Biochemist: The target is a TrmB N-terminal domain-containing transcription regulator from the Microgenomates group, possibly just one domain of it, and the partner is a 70-residue minibinder.

The target sequence is: MDKLKHNLNTLGLSEEEISIYITALEQGSTTVLELARITKIPRTTVYLLIDSLTEKGLLQLTADGKKKLYVPASPEELINMATKKRDQLEKSISSLGQELPQLQALYNMSHQKPKIRYYEGIEEVKKIYEDSLSAEKIYFQHMSEKGKELMGEYGETYWALLMQKMIHTKQIIAENDKNRAYIQNESTQRNQMICIPEKYSTNIDYIIYGDNVAFITYKDRVPVGVVISDPEIVHFEKIRFMMVWEKFSGSTIDSGRSALGGLPEMTIKD

The starting binder is: MTEEEIERIARIIASNLIAQGGTDLDEASYRAIYDIVVKAAKDPDVKSPARLFRRLAIAFEREFDRQLAQ

Structure prediction before any mutation:
């Protein structure tokens, strides 16, 4: 049965030390030569193992004339070793418990800052979208065709869930023929959309939901998302979103297409 | 598309209309929604239940918006 060997290993004995100690217990009193013969451990190594076991109190040198004999300690000494290790561990636990308030204070100093979460890969980035479905209102600036391609069928499922849950949206998208047709066919009072000049287009999808702001890139084949959770940062980001929204929202009403074309150029000049 | 998928789409659309209008739908109104979903599901350009739902849900929501503006 190897249960004894497991227990001795837990007490800090190596496999070779265990072999020497068990052999010594079986022999009663023994020599280096006898231990090396029985265990098949090289004689030079047996000397080192004997020194280690002697320091641990598990072997004791005795003299029988001119012969060096090693006598194993009573097996009850193993219980004393285990008890001593347990007592040391209990003291360490108590000491850590007394230090816990100080350790907690150090931990809390670093956790008063905004929480930042990093997502890598398509399945991880989908979790950002899944989490957003708990919000009552979501702000999007989505400019990325690569994002639509990588999301595939999930993109359709996500938008269906937004509609099923009656989540309010504001969406800022790039000005082009495709996106104008999209707005004309897809916008509602609940699901509002505007265009901004295509020159402001980026390869980043941007989402505000609850106390979170998310930035999603679709570099190569691995999408990456960063989510910042902080009410003050989100408040600031909503203000910036709404400044863009208000600047361009009057231009997307059907009565003012020519006005849309002029406004961005005037803004850039300043 | 299966009959179960069609029924699910019709139920969600009806539920959304109830939420917007604040009034239960009678059986005739539900049947009209169901028939519209069935007809739209036969369109060969519709490739998925989610896409069908999105298109129909938008159409009903825009019609509701139009009625409120009057």
């Amino acid at each position: 049965m190897d249960k004894l060997k497991h227990n001795l290993n837990t007490l800090g004995l190596s496999e070779e030390e265990i072999s020497i100690y068990i052999t010594a217990l079986e022999q009663g009193s023994t020599t280096v030569l006898e231990l090396a013969r029985i265990t098949k451990i090289p004689r030079t190594t047996v000397y080192l193992l004997i020194d280690s076991l002697t320091e641990k109190g598990l072997l004791q040198l005795t003299a029988d004339g001119k012969k060096k004999l090693y006598v194993p300690a009573s097996p009850e000494e193993l219980i004393n070793m285990a008890t001593k290790k347990r007592d040391q561990l209990e003291k360490s636990i108590s000491s850590l418990g007394q230090e816990l308030p100080q350790l907690q204070a150090l931990y809390n100093m670093s956790h008063q800052k905004p929480k930042i979460r990093y997502y890598e890969g398509i399945e991880e980035v989908k979790k950002i979208y899944e989490d957003s479905l708990s919000a009552e209102k979501i702000y999007f600036q989505h400019m990325s065709e690569k994002g639509k391609e990588l999301m595939g069928e999930y993109g359709e499922t996500y938008w269906a869930l937004l509609m099923q849950k009656m989540i309010h949206t504001k969406q800022i998208i790039a000005e082009n023929d495709k996106n104008r047709a999209y707005i004309q066919n897809e916008s509602t009072q609940r699901n509002q959309m505007i265009c901004i000049p295509e020159k402001y287009s980026t390869n980043i999808d941007y989402i505000i939901y609850g106390d979170n702001v998310a930035f999603i890139t679709y570099k190569d084949r691995v999408p990456v998302g960063v989510v910042i959770s902080d009410p003050e940062i989100v408040h600031f980001e909503k203000i910036r979103f709404m400044m863009v929204w208000e600047k361009f929202s009057g231009s997307t009403i059907d009565s003012g297409r020519s006005a849309l074309g002029g406004l961005p150029e005037m803004t850039i000049k300043d | 598309m299966t009959e179960e998928e069609i029924e699910r789409i019709a139920r969600i659309i009806a539920s959304n209309l109830i939420a917007q209008g604040g009034t239960d739908l009678d059986e005739a109104s539900y049947r009209a929604i169901y028939d519209i979903v069935v007809k739209a599901a036969k369109d060969p350009d519709v490739k998925s239940p989610a896409r069908l739902f999105r298109r129909l849900a938008i159409a009903f929501e825009r019609e509701f918006d139009r009625q409120l503006a009057q």

Where is the site?

Structural biologist: It is a mostly helical patch with adjoining loop residues, between target Glu153 and Asn191. All the structures and outcomes we discuss are computed, not measured.

Biochemist: The first step swaps binder Ala57Lys, in helix 3. What happens?

Structural biologist: It scores below the starting design. A small methyl group becomes a long, positive side chain, but neither binder is placed reliably on the target, so contacts cannot tell us why.

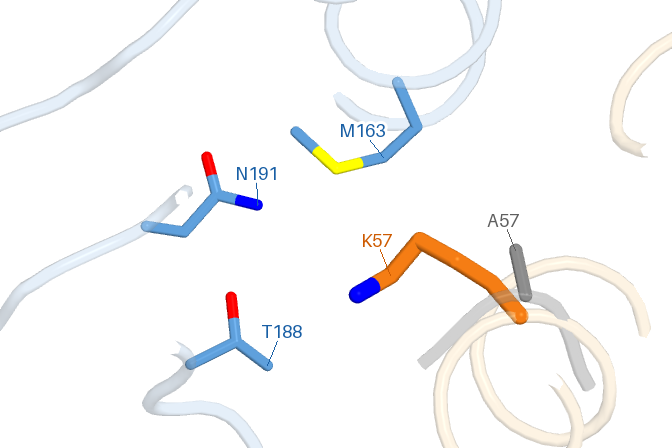
Ala57Lys with target Met163, Thr188 and Asn191; close-ups show the old side chain in gray, the new in orange and target residues in blue. Here and below, any dashes link polar atoms that lie close in one sampled model; only those that persist from model to model count as bonds in the text.

Biochemist: What about Arg54Phe, on the same helix?

Structural biologist: That underperforms the start in silico. It trades a flexible, charged side chain for a rigid aromatic ring, and the binder's position remains too uncertain to interpret.

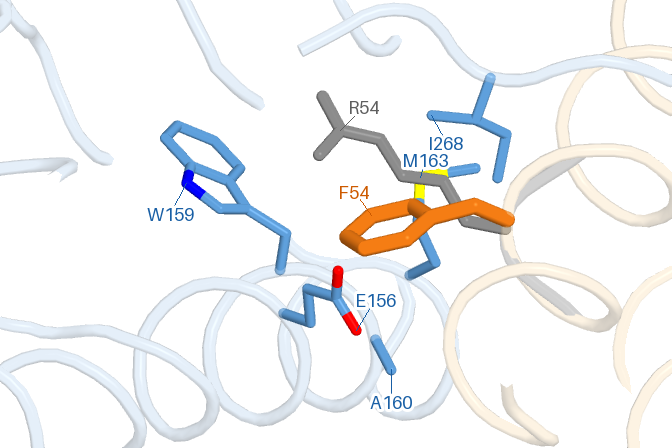
Arg54Phe with target Glu156, Trp159, Ala160 and Met163, the old binder laid onto the new pose.

Biochemist: And reversing a charge in helix 3 with Glu61Arg?

Structural biologist: The swap is expected to reduce affinity. With no dependable docking before or after, I cannot point to a particular charge clash.

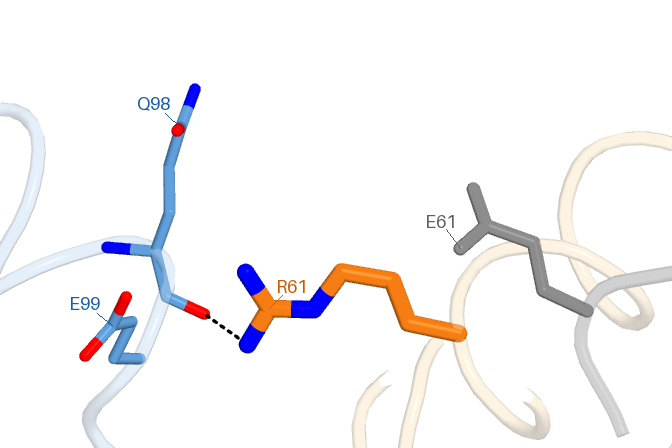
Glu61Arg with target Gln98 and Glu99, the old binder laid onto the new pose.

Biochemist: How does Phe53Leu, also in helix 3, compare?

Structural biologist: It scores about level with the start. Both side chains are hydrophobic, but neither design settles on the target, so the tie says little about this position. The start remains the current lead.

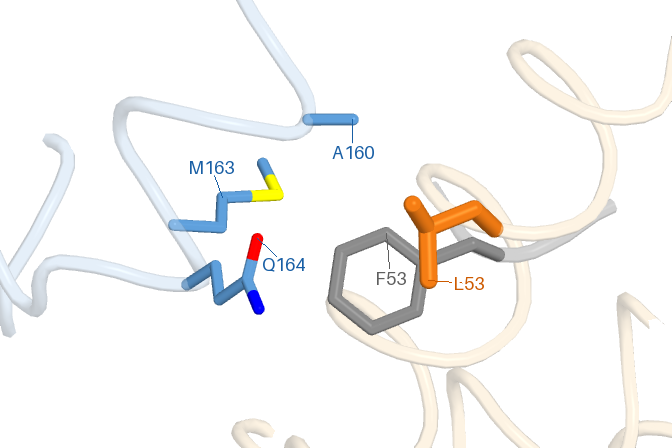
Phe53Leu with target Ala160, Met163 and Gln164.

Biochemist: What does Ile12Met do, over in helix 1?

Structural biologist: It outperforms the start by a wide margin in silico and becomes the current lead. The binder now has a defined pose, with helix 3 and Tyr30 against the target. Yet Met12 has no consistent contact with the target, so the interface does not explain the gain. Perhaps its unbranched, flexible side chain changes how the binder's own helices fit together.

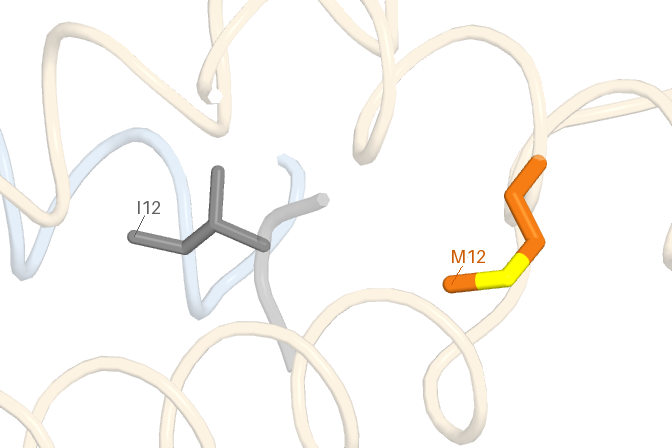
Ile12Met, the old binder laid onto the new pose, with no target residue near enough to draw.

Biochemist: With Met12 carried forward, how does Arg54His fare?

Structural biologist: It scores far below the current lead. Arg54 forms salt bridges with target Glu156 and Glu186, lies against Trp159 and hydrogen-bonds to Tyr182. His54 gives all that up and rests on Met163. Binder Leu25 gains contact with target Arg190, and binder Asp65 bonds to the Gln189 backbone, but the ring seems to offer too little in place of arginine's polar network.

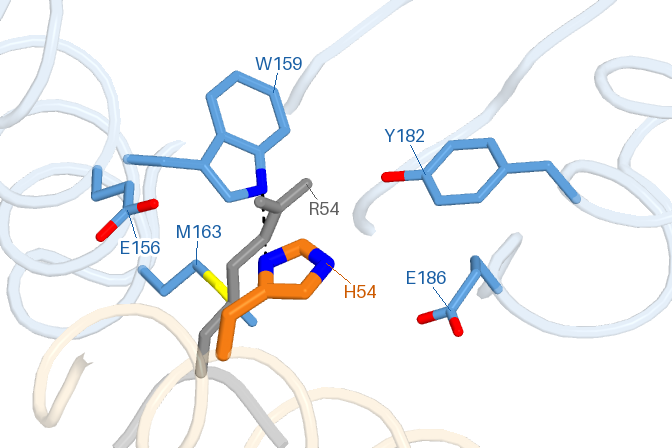
Arg54His with target Glu156, Trp159, Met163, Tyr182 and Glu186.

Biochemist: Tyr30Phe removes a hydroxyl in helix 2. What follows?

Structural biologist: The result is inferior by the score. Either ring sits against target Met163, Gln164 and Met166, but only tyrosine hydrogen-bonds to Arg190. The hydroxyl appears useful in this lead, perhaps because it suits the polar edge of the methionine patch.

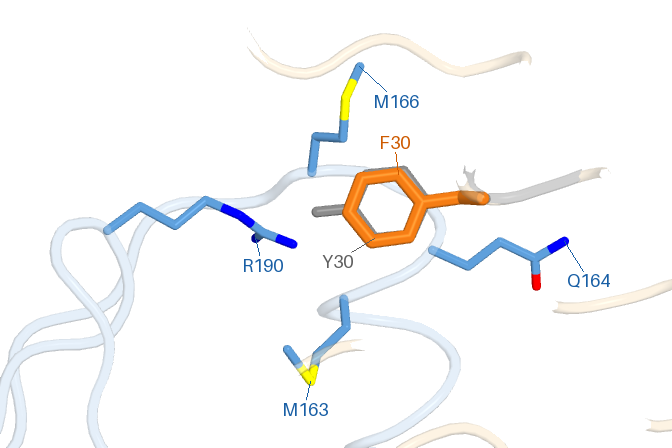
Tyr30Phe with target Met163, Gln164, Met166 and Arg190, the old binder laid onto the new pose.

Biochemist: What about Ala57Met?

Structural biologist: It is expected to reduce affinity sharply. Both residues touch target Met163, so the extra length finds no new partner. Binder Tyr30 loses its bond to Arg190 and Phe53 loses contact with Gln164, although Asp65 gains a bond to the Gln189 backbone. I infer that the added bulk disturbs how the binder seats.

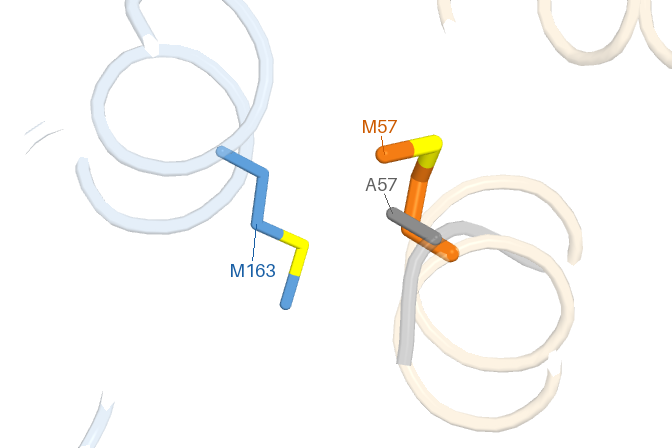
Ala57Met with target Met163.

Biochemist: And Glu61His?

Structural biologist: That underperforms badly in silico. Glu61 touches target Met163 and Thr188, hydrogen-bonds to Thr188 and forms a salt bridge with Arg190. His61 keeps the Thr188 interactions and leans on Arg190, but loses the Met163 contact and the charge pairing. Tyr30's bond to Arg190 also goes. Binder Asp24 picks up a salt bridge to Arg190, among other new contacts, yet this apparently cannot replace an acid at position 61.

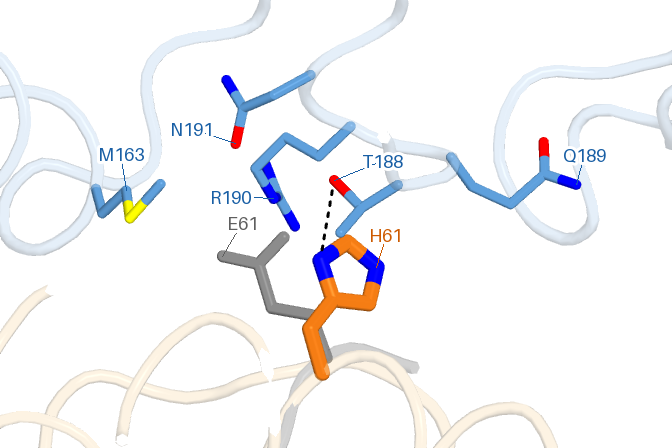
Glu61His with target Met163, Thr188, Gln189, Arg190 and Asn191.

Biochemist: How does Ala57Thr do?

Structural biologist: It scores well below the current lead. Thr57 still meets target Met163, but binder Tyr30 loses its interactions with Gln164 and Arg190, and Arg51 no longer packs against Glu156. New contacts form with Arg190 and Met163, suggesting a shifted fit. Lysine, methionine and threonine all trail alanine here, so space is probably tight; threonine's branching also suits a helix less well.

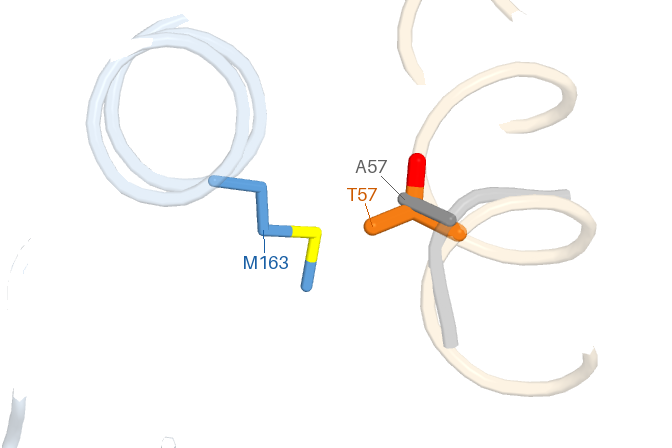
Ala57Thr with target Met163.

Biochemist: Further along helix 3, what does Arg62Thr do?

Structural biologist: The swap is expected to reduce affinity. Arg62 hydrogen-bonds to the backbone of target Gln184 and Ser187 and lies along Asn185. Thr62 only grazes Ser187 and Thr188, though binder Asp65 gains a bond to the Gln189 backbone. Arginine's length and hydrogen-bond donors seem well matched to backbone carbonyls that threonine cannot reach.

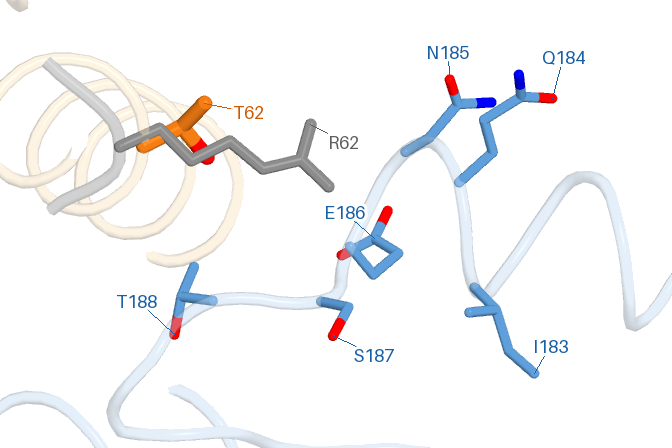
Arg62Thr with target Ile183, Gln184, Asn185, Glu186, Ser187 and Thr188.

Biochemist: And Arg51Gln, near the beginning of that helix?

Structural biologist: It is far inferior by the score. Arg51 rests against target Glu156 and forms a salt bridge with it. With the shorter, neutral glutamine, the binder's whole placement becomes uncertain, which suggests that Arg51 helps anchor this end of the helix.

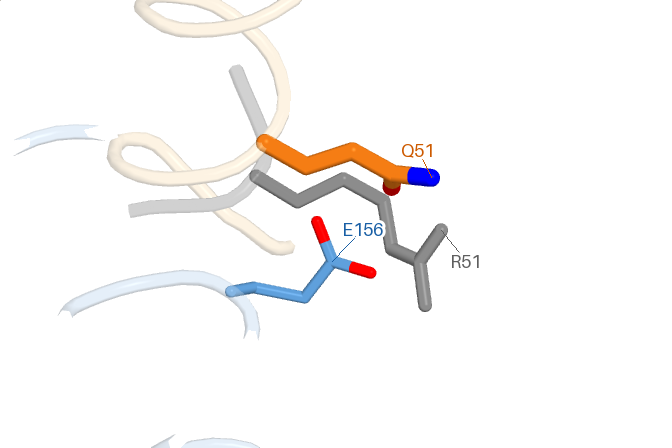
Arg51Gln with target Glu156.

Biochemist: What happens with Glu61Phe?

Structural biologist: It falls far below the current lead in silico, and again the pose is unreliable. Phenylalanine can supply neither glutamate's hydrogen bond to target Thr188 nor its salt bridge to Arg190. Together with arginine and histidine, it points to a preference for negative charge here.

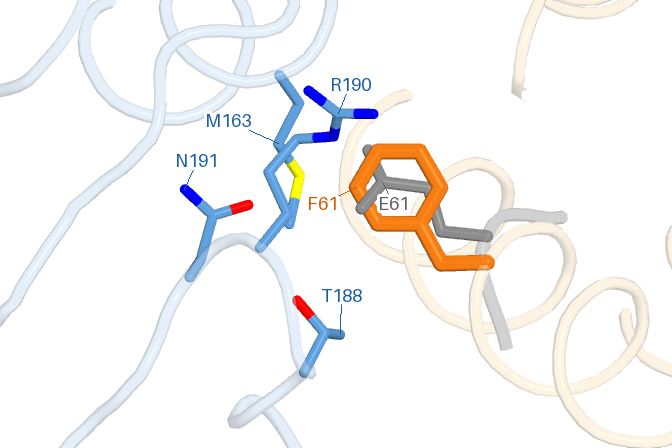
Glu61Phe with target Met163, Thr188, Arg190 and Asn191.

Biochemist: Ala50Ser adds a hydroxyl in helix 3. How does it fare?

Structural biologist: It scores below the current lead. Ser50 keeps alanine's contacts with target Glu156 and Thr157 and adds a hydrogen bond to Thr157, so the contacts alone do not explain the drop. Serine's weaker helix preference, or the cost of taking its hydroxyl out of water, may outweigh the bond.

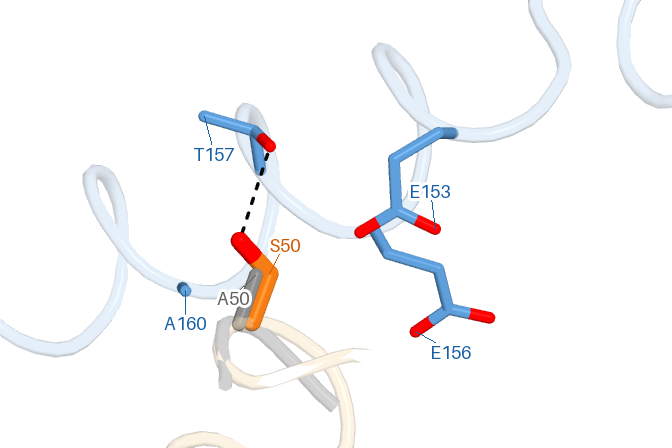
Ala50Ser with target Glu153, Glu156, Thr157 and Ala160.

Biochemist: What about Arg51Tyr?

Structural biologist: Tyrosine underperforms arginine in silico. It still lies against target Glu156, but without the salt bridge. Binder Tyr30 loses its bond to Arg190, while Leu25 and Glu61 gain packing there and Arg54 meets Met163. The ring's retained contact may be why it suffers less than glutamine, but both swaps suggest that the positive charge matters.

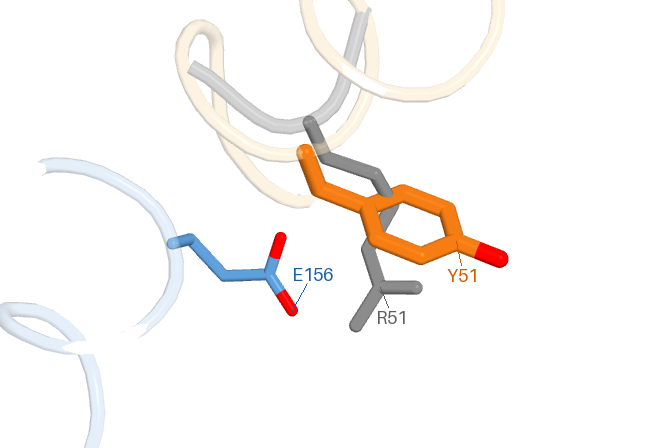
Arg51Tyr with target Glu156.

Biochemist: And Ala50Gly?

Structural biologist: A large loss of affinity is predicted. Without the methyl group, position 50 no longer holds its contacts with target Glu156 and Thr157; the only gain is binder Leu25 against Arg190. Glycine also tends to loosen helices. Taken with serine, this suggests the spot suits a small, helix-favoring side chain.

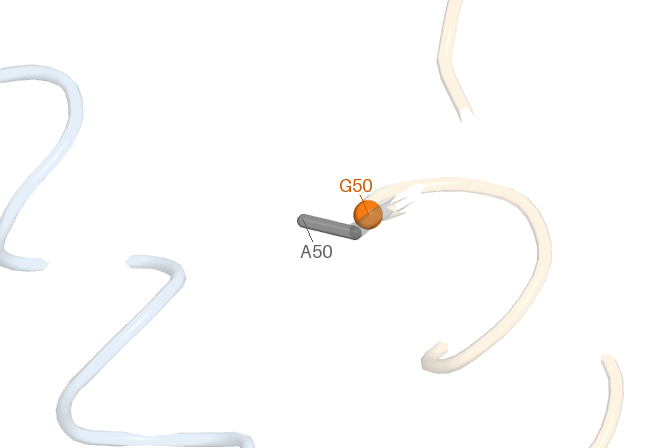
Ala50Gly, the old binder laid onto the new pose, with no target residue near enough to draw.

Biochemist: How does Arg54Asn compare?

Structural biologist: It scores above the current lead and replaces it. Arginine's two salt bridges and its bond to target Tyr182 disappear. Instead, Asn54 hydrogen-bonds to the Glu156 side chain and the backbone of Glu156 and Ala160, nestling against Trp159, Ala160 and Met163. Binder Leu25 and Glu61 gain packing on Arg190, and Arg62 adds a bond to the Asn185 backbone, while Tyr30 loses its bond to Arg190.

So charge is dispensable at position 54, as is that Tyr30 bond in this design. A compact amide seems to fit and bond to the target helix in a way that the histidine and phenylalanine rings do not.

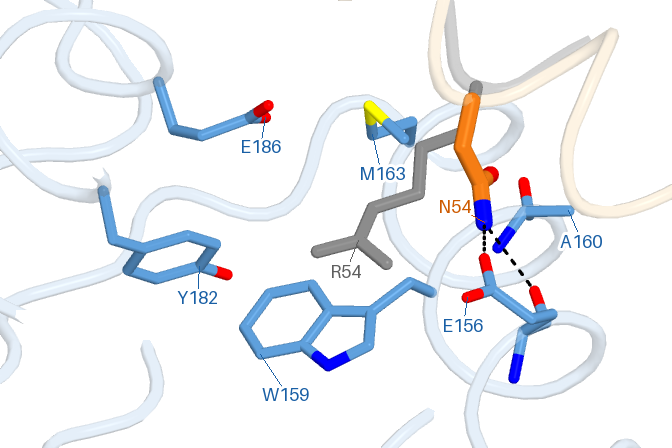
Arg54Asn with target Glu156, Trp159, Ala160, Met163, Tyr182 and Glu186.

Biochemist: With Met12 and Asn54 in place, what does Phe53Tyr do?

Structural biologist: It is inferior to the current lead by the score. Both rings contact target Ala160 and Gln164, so the contacts give no clear reason. The added hydroxyl finds no hydrogen-bond partner on the target and may simply be costly to accommodate.

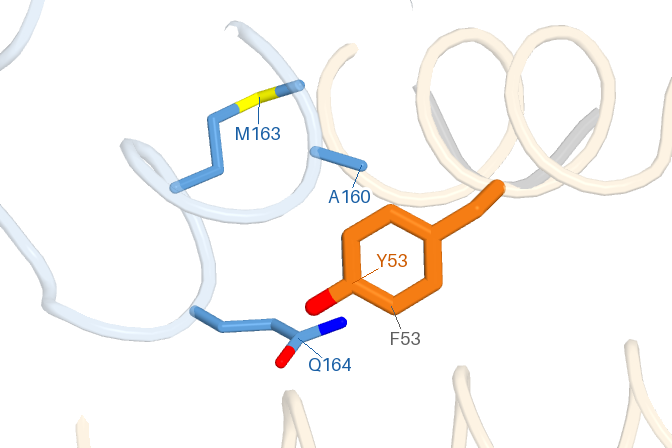
Phe53Tyr with target Ala160, Met163 and Gln164.

Biochemist: Which design is best overall?

Structural biologist: The one carrying Ile12Met and Arg54Asn. It scores far above the start, and its interface is predicted with confidence.

Its sequence is: MTEEEIERIARMIASNLIAQGGTDLDEASYRAIYDIVVKAAKDPDVKSPARLFNRLAIAFEREFDRQLAQ

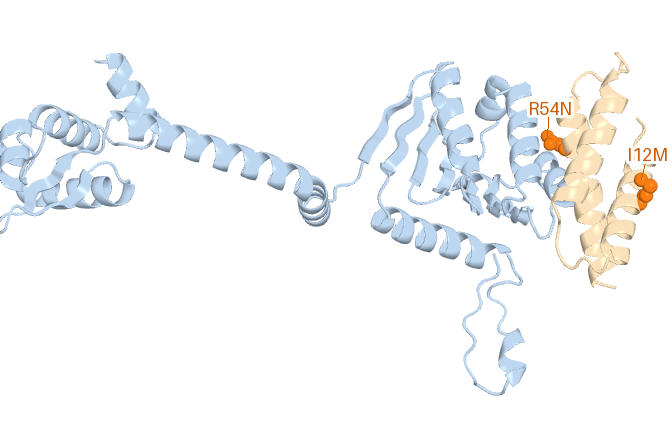
The final complex, with the target in pale blue, the binder in pale orange and the side chains that differ from the start as orange spheres.

Biochemist: What does this target want from a binder?

Structural biologist: The predictions favor a helix laid across target Met163 and secured by polar contacts at both ends. At one end, binder Arg51 pairs with target Glu156, with Ala50 beside it and Ser48 bonding to Glu153. At the other, binder Glu61 engages target Thr188 and Arg190, while Arg62 reaches the backbone of Gln184, Asn185 and Ser187, and Asp65 that of Gln189.

In the middle, they favor a compact amide at binder position 54, alanine at 57 and a nonpolar side chain at 53. Binder Tyr30, Ile58 and Leu25 add packing, though the last two are not varied here. Methionine is favored at 12, apparently for an indirect reason.

They disfavor removing the charges at 51 and 61, shortening Arg62, enlarging Ala57, putting a ring at 54, or using serine or glycine at 50. They also disfavor removing the hydroxyl at 30, at least alongside Arg54, and adding one at 53. An extra hydrogen bond or salt bridge is no guarantee of a better score, and the fit of each side chain appears to count just as much.